Editing an antibody against a gamma-glutamylcyclotransferase family protein

The target was a gamma-glutamylcyclotransferase family protein from Salinisphaera shabanensis. Its site combined hydrophobic side chains on helices with charged and aromatic ones on nearby loops and strands.

Target sequence: MHQVFVYGTLRPGGRNHHFMATATHLGAYTTPAAFTLLDTGPYPAALDEGKTALVGDVFTVDDDTFAALDRLEDYPVHYTRRKLATDYGDAWVYLWIAAQDPTWPVIDHGDWCRHMREHSDNS

Starting antibody Fv: VH: EVQLVESGGGLVQPGGSLRLSCAASGFSVSDSWIHWVRQAPGKGLEWVAYIAPGYNFTYYADSVKGRFTISADTSKNTAYLQMNSLRAEDTAVYYCARDDDDYYLGGIYFDYWGQGTLVTVSS VL: DIQMTQSPSSLSASVGDRVTITCRASQSIRNFLAWYQQKPGKAPKLLIYSASNLQSGVPSRFSGSRSGTDFTLTISSLQPEDFATYYCQQDSSIPWTFGQGTKVEIK

Antibody residues carry H: for heavy chain or L: for light chain and are numbered sequentially along each chain. Unprefixed residues, such as H18, belong to the target. All structures and binding outcomes here were computed, and none was measured.

Step 1 combined H:Y55L and H:I108D. The tyrosine, in CDR-H2, had rested against F19, A68 and R71, while the CDR-H3 isoleucine grazed R15. The variant was expected to bind more tightly than the starting design and became the baseline for further edits. Leucine kept the same neighbors, and aspartate took over a salt bridge to R15 from L:D91. Either the trimmer side chain or the new charge pair may have helped.

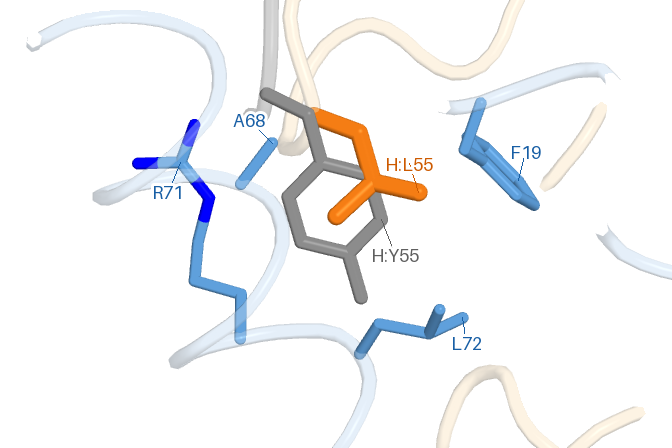
H:Y55L beside F19, A68 and R71, with the old side chain gray, the new one orange and target residues blue. Each close-up shows one of several predicted models, with close polar atoms joined by dashes; the description keeps to bonds found in a majority of the models.

Step 2 tried H:Y103L in CDR-H3, where tyrosine touched Y43, D74 and H78. In the prediction, this binder performed like the baseline, so the edit was dropped. Leucine only brushed Y43, suggesting that the ring's contacts were dispensable.

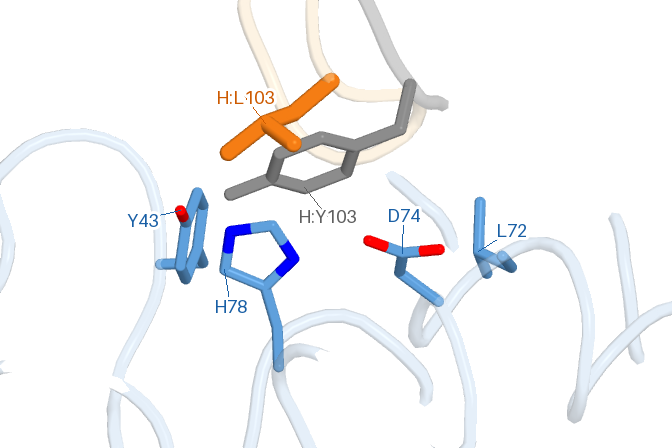
H:Y103L with Y43, D74 and H78.

Step 3 made L:R30Y in CDR-L1. The arginine had formed a salt bridge with D39, hydrogen-bonded to the G41 backbone and leaned on M116. The modelled complex appeared far less stable than the baseline. No reliable pose emerged, so the cause was uncertain, though a neutral tyrosine could not have supplied the charge pair.

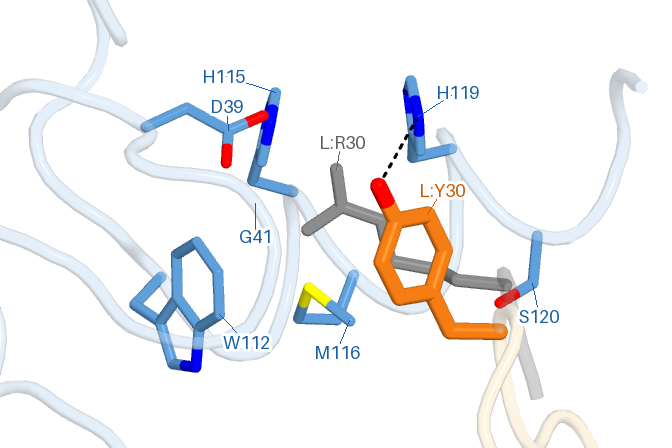
L:R30Y with D39, G41 and M116.

Step 4 introduced H:Y59T, replacing a CDR-H2 ring that lay against H18. Predicted affinity held steady, and the baseline stayed. The shorter threonine hardly reached H18, so that contact probably contributed little.

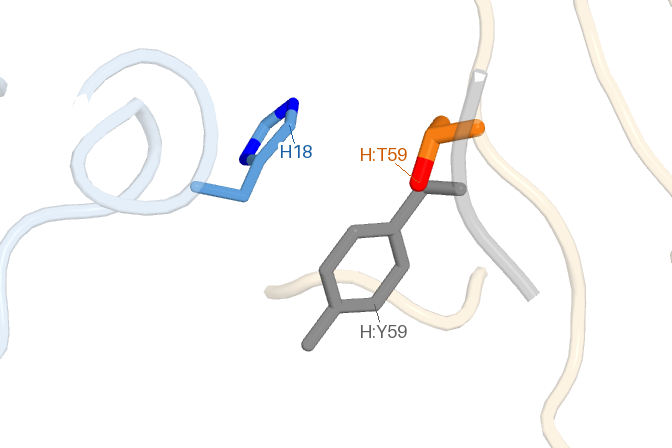
H:Y59T beside H18.

Step 5 paired H:Y104P in CDR-H3 with L:S92W in CDR-L3. The tyrosine had contacted R71 and L72, and the serine had skimmed R15. This variant was expected to bind more tightly, and both edits were kept. Proline retained L72, while tryptophan lay against R15 and M116 and hydrogen-bonded to R15 through its backbone. Proline may have stiffened its loop and tryptophan covered more surface, but this step could not separate their effects.

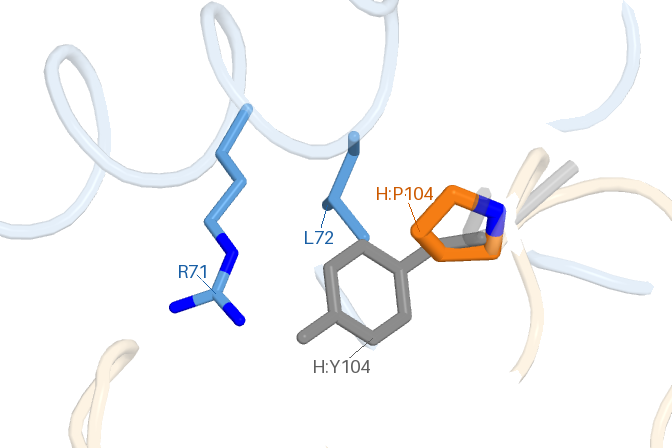
H:Y104P with R71 and L72.

Step 6 applied L:R30Y to the new baseline, where arginine still engaged D39, G41 and M116. The binder was predicted to underperform the baseline. Its pose shifted, with tyrosine touching M116 and S120 and hydrogen-bonding to the M116 backbone. These contacts apparently did not make up for losing D39 and G41.

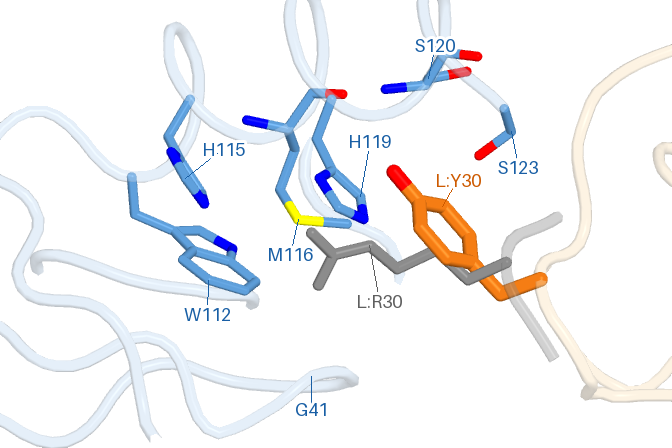
L:R30Y with G41, M116 and S120.

Step 7 tested H:D101F, at a CDR-H3 position with no consistent target contact. The computed complex appeared less stable than the baseline. Phenylalanine reached L72, but H:L105 lost its backbone hydrogen bonds to R15 and N16. The bulky ring may have disturbed the loop more than its hydrophobic contact was worth.

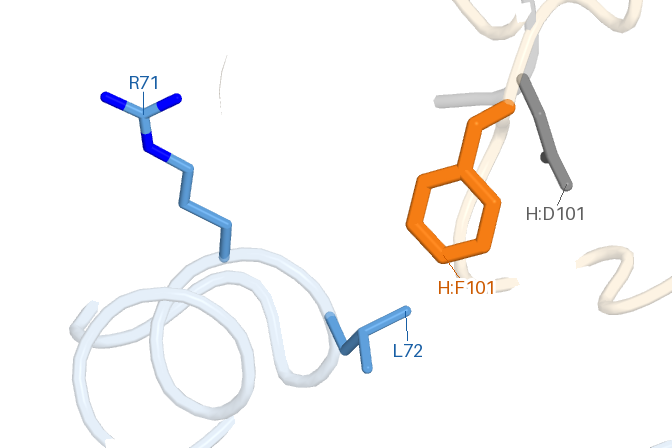
H:D101F near R71 and L72.

Step 8 made L:F32Y, adding a hydroxyl to a CDR-L1 ring seated on P42. Predicted affinity went down, and phenylalanine stayed. Tyrosine still met P42, while H:L105 lost its contact with F19 and its bond to N16. The local contacts did not explain the decline.

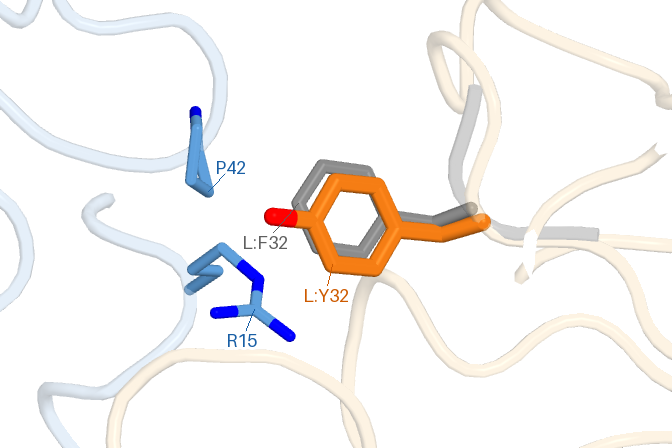
L:F32Y with R15 and P42.

Step 9 combined H:Y103P and H:L105G. The tyrosine had touched Y43 and hydrogen-bonded to H78; the leucine had nestled against N16, F19 and L72, its backbone bonding to R15 and N16. The variant was expected to bind more weakly than the baseline. Proline made no lasting contact, and glycine offered only backbone bonds to R15 and L72. Lost side-chain packing or an altered loop shape could have been responsible.

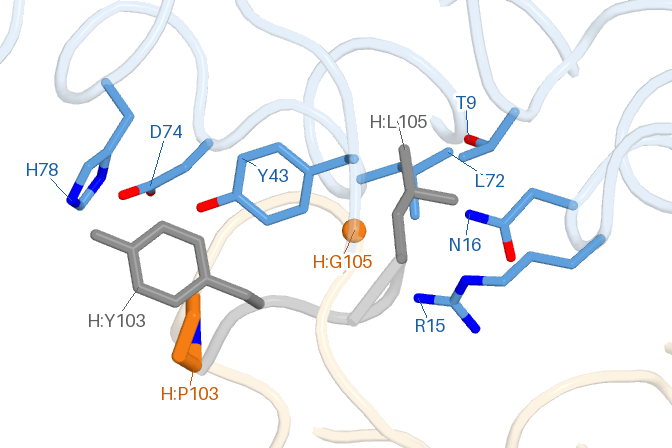
H:L105G and H:Y103P with R15, N16, Y43, L72 and H78.

Step 10 tried H:Y50A in CDR-H2, where tyrosine hydrogen-bonded to H18. This binder underperformed the baseline in the prediction. Alanine had no steady contact, and both H:W33 and H:P104 parted from L72. Removing so much bulk may have left the surrounding interface less supported.

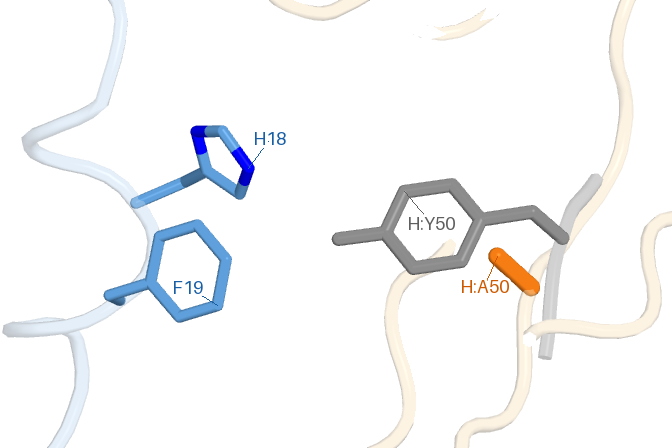
H:Y50A with H18 and F19.

Step 11 joined H:L55Q to the reversal H:P104Y. Leucine had contacted A68, R71 and L72, and proline had also touched L72. The modelled complex appeared less stable, and neither edit was kept. Glutamine lay against A67, A68 and R71, while tyrosine engaged Y43 and H78. A polar amide may have suited this helical patch poorly, or the loop may have missed proline's rigidity.

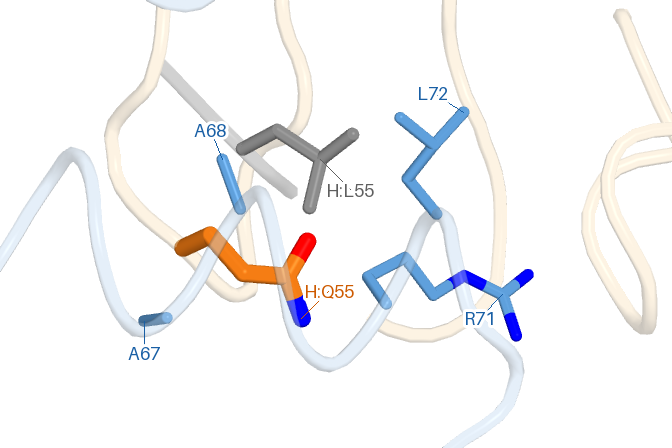
H:L55Q with A67, A68, R71 and L72.

Step 12 made L:R30I and L:D91I. The arginine had held D39, G41 and M116, whereas the CDR-L3 aspartate only grazed R15. Computed affinity fell below the baseline. L:I30 retained just M116, and L:I91 made a backbone hydrogen bond to R15. Losing arginine's polar contacts was the likeliest cause, though the edits were not separated.

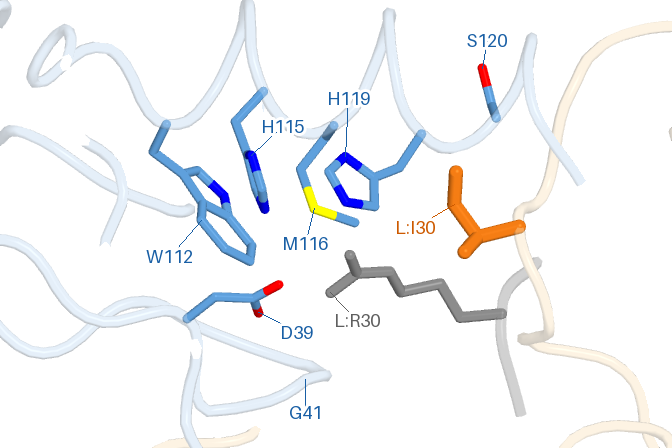
L:R30I with D39, G41 and M116.

Step 13 paired H:L105P with L:D91N. Leucine had touched N16, F19 and L72 and made backbone bonds to R15 and N16; aspartate had little contact with R15. The variant was expected to bind about as tightly as the baseline, which was retained. Proline kept L72, and asparagine remained peripheral. The lost backbone bonds were apparently replaceable, perhaps offset by H:Y103 settling against R71 and L72.

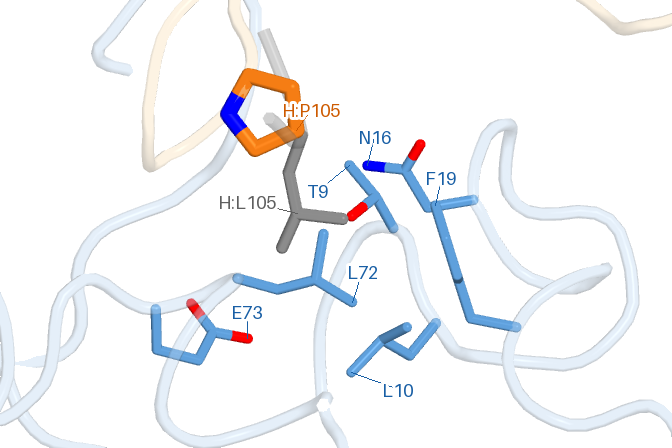
H:L105P with N16, F19 and L72.

Step 14 combined H:Y50M and H:L55V, replacing the tyrosine bonded to H18 and the leucine on A68, R71 and L72. The binder was predicted to perform like the baseline and was not adopted. Methionine made no persistent contact, valine met A67, A68 and R71, and H:N56 gained a hydrogen bond to D64. The bond to H18 thus seemed nonessential: methionine may have supplied bulk that alanine lacked, or other changes compensated.

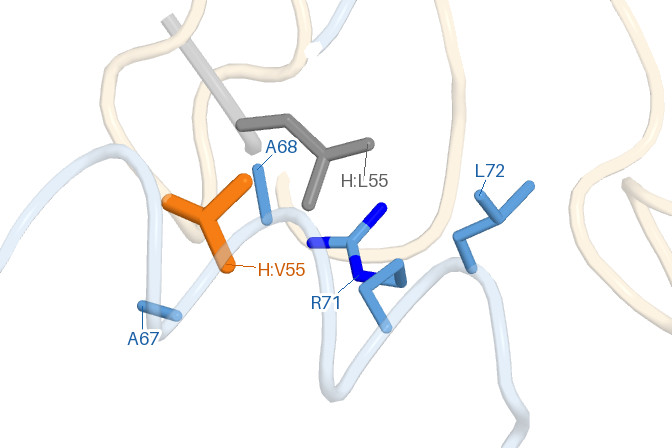
H:L55V with A67, A68, R71 and L72.

Step 15 introduced H:G106T in CDR-H3, where the glycine backbone hydrogen-bonded to R15. The modelled complex appeared more stable, and this design became the baseline. Threonine preserved the bond and added contact with P42, while H:Y103 moved onto R71 and L72. The small branched side chain probably filled unused space and may have steadied the loop.

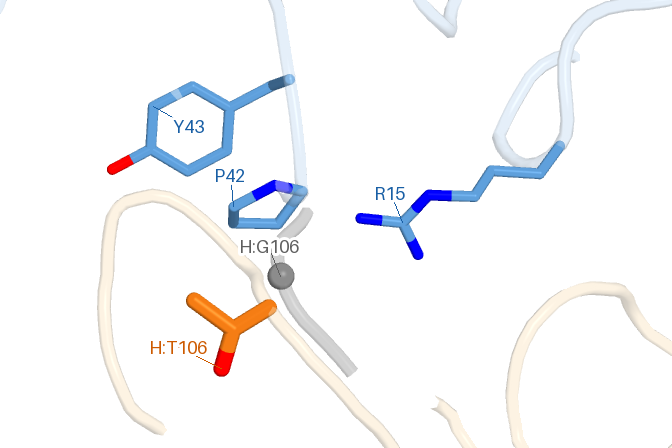
H:G106T with R15, P42 and Y43.

Step 16 tested L:W92N, replacing the tryptophan lying against R15 and M116. Predicted affinity went down, so tryptophan stayed. Asparagine scarcely reached R15, and H:T106 lost its bond to that residue. A broad ring likely suited the flat arginine group and nonpolar methionine better than a small amide did.

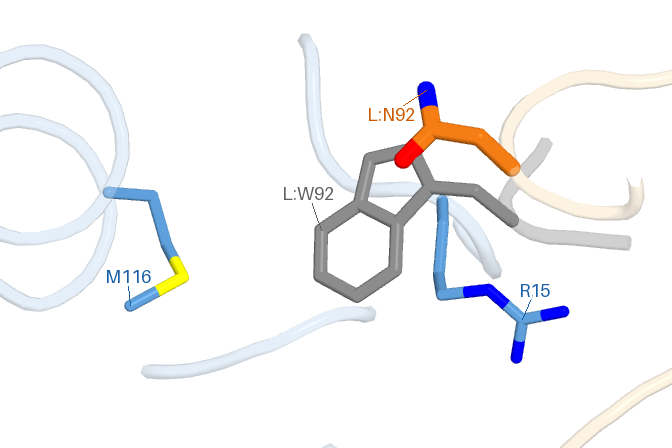
L:W92N with R15 and M116.

Step 17 combined L:R30Y and L:I94V. The arginine had engaged D39, G41 and M116, and the CDR-L3 isoleucine had touched H18. The variant was expected to bind far more weakly than the baseline. Valine kept H18, but tyrosine held only M116. The earlier results pointed to the missing arginine, although valine may have contributed.

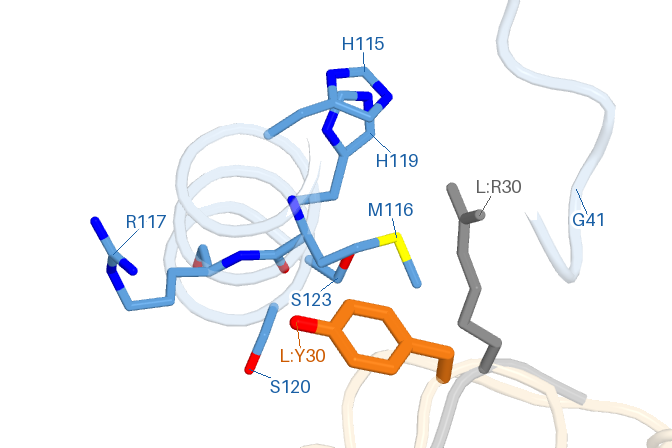
L:R30Y with G41, M116 and S120.

The best design came from step 15 and carried H:Y55L, H:Y104P, H:G106T, H:I108D and L:S92W. It was predicted to bind far better than the start, with moderate confidence in its modelled interface.

Final sequence: VH: EVQLVESGGGLVQPGGSLRLSCAASGFSVSDSWIHWVRQAPGKGLEWVAYIAPGLNFTYYADSVKGRFTISADTSKNTAYLQMNSLRAEDTAVYYCARDDDDYPLTGDYFDYWGQGTLVTVSS VL: DIQMTQSPSSLSASVGDRVTITCRASQSIRNFLAWYQQKPGKAPKLLIYSASNLQSGVPSRFSGSRSGTDFTLTISSLQPEDFATYYCQQDWSIPWTFGQGTKVEIK

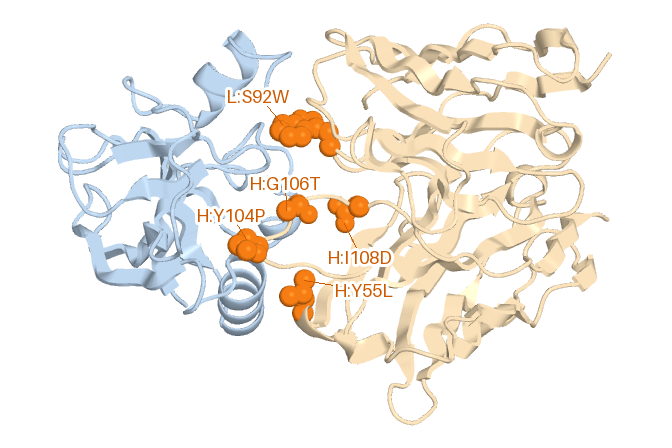
The final complex, with the target pale blue, the binder pale orange and side chains that differ from the start as orange spheres.

For this target, the predictions most consistently favored keeping L:R30, whose long, positive side chain reached D39 and the G41 backbone. They also favored a large aromatic, L:W92, against R15 and M116, and a small branched residue, H:T106, beside P42. Nonpolar H:L55 on the helix bearing A68 and L72, and rigid H:P104 near Y43 and H78, belonged to the preferred design but were tested only in paired edits. So was H:D108, whose salt bridge was absent from the final model.

The predictions tolerated smaller side chains in place of H:Y59 and H:Y103. They argued against replacing L:R30 with tyrosine, shrinking L:W92, adding a hydroxyl to L:F32, putting phenylalanine in place of H:D101, cutting H:Y50 to alanine, or stripping back H:Y103 and H:L105 together.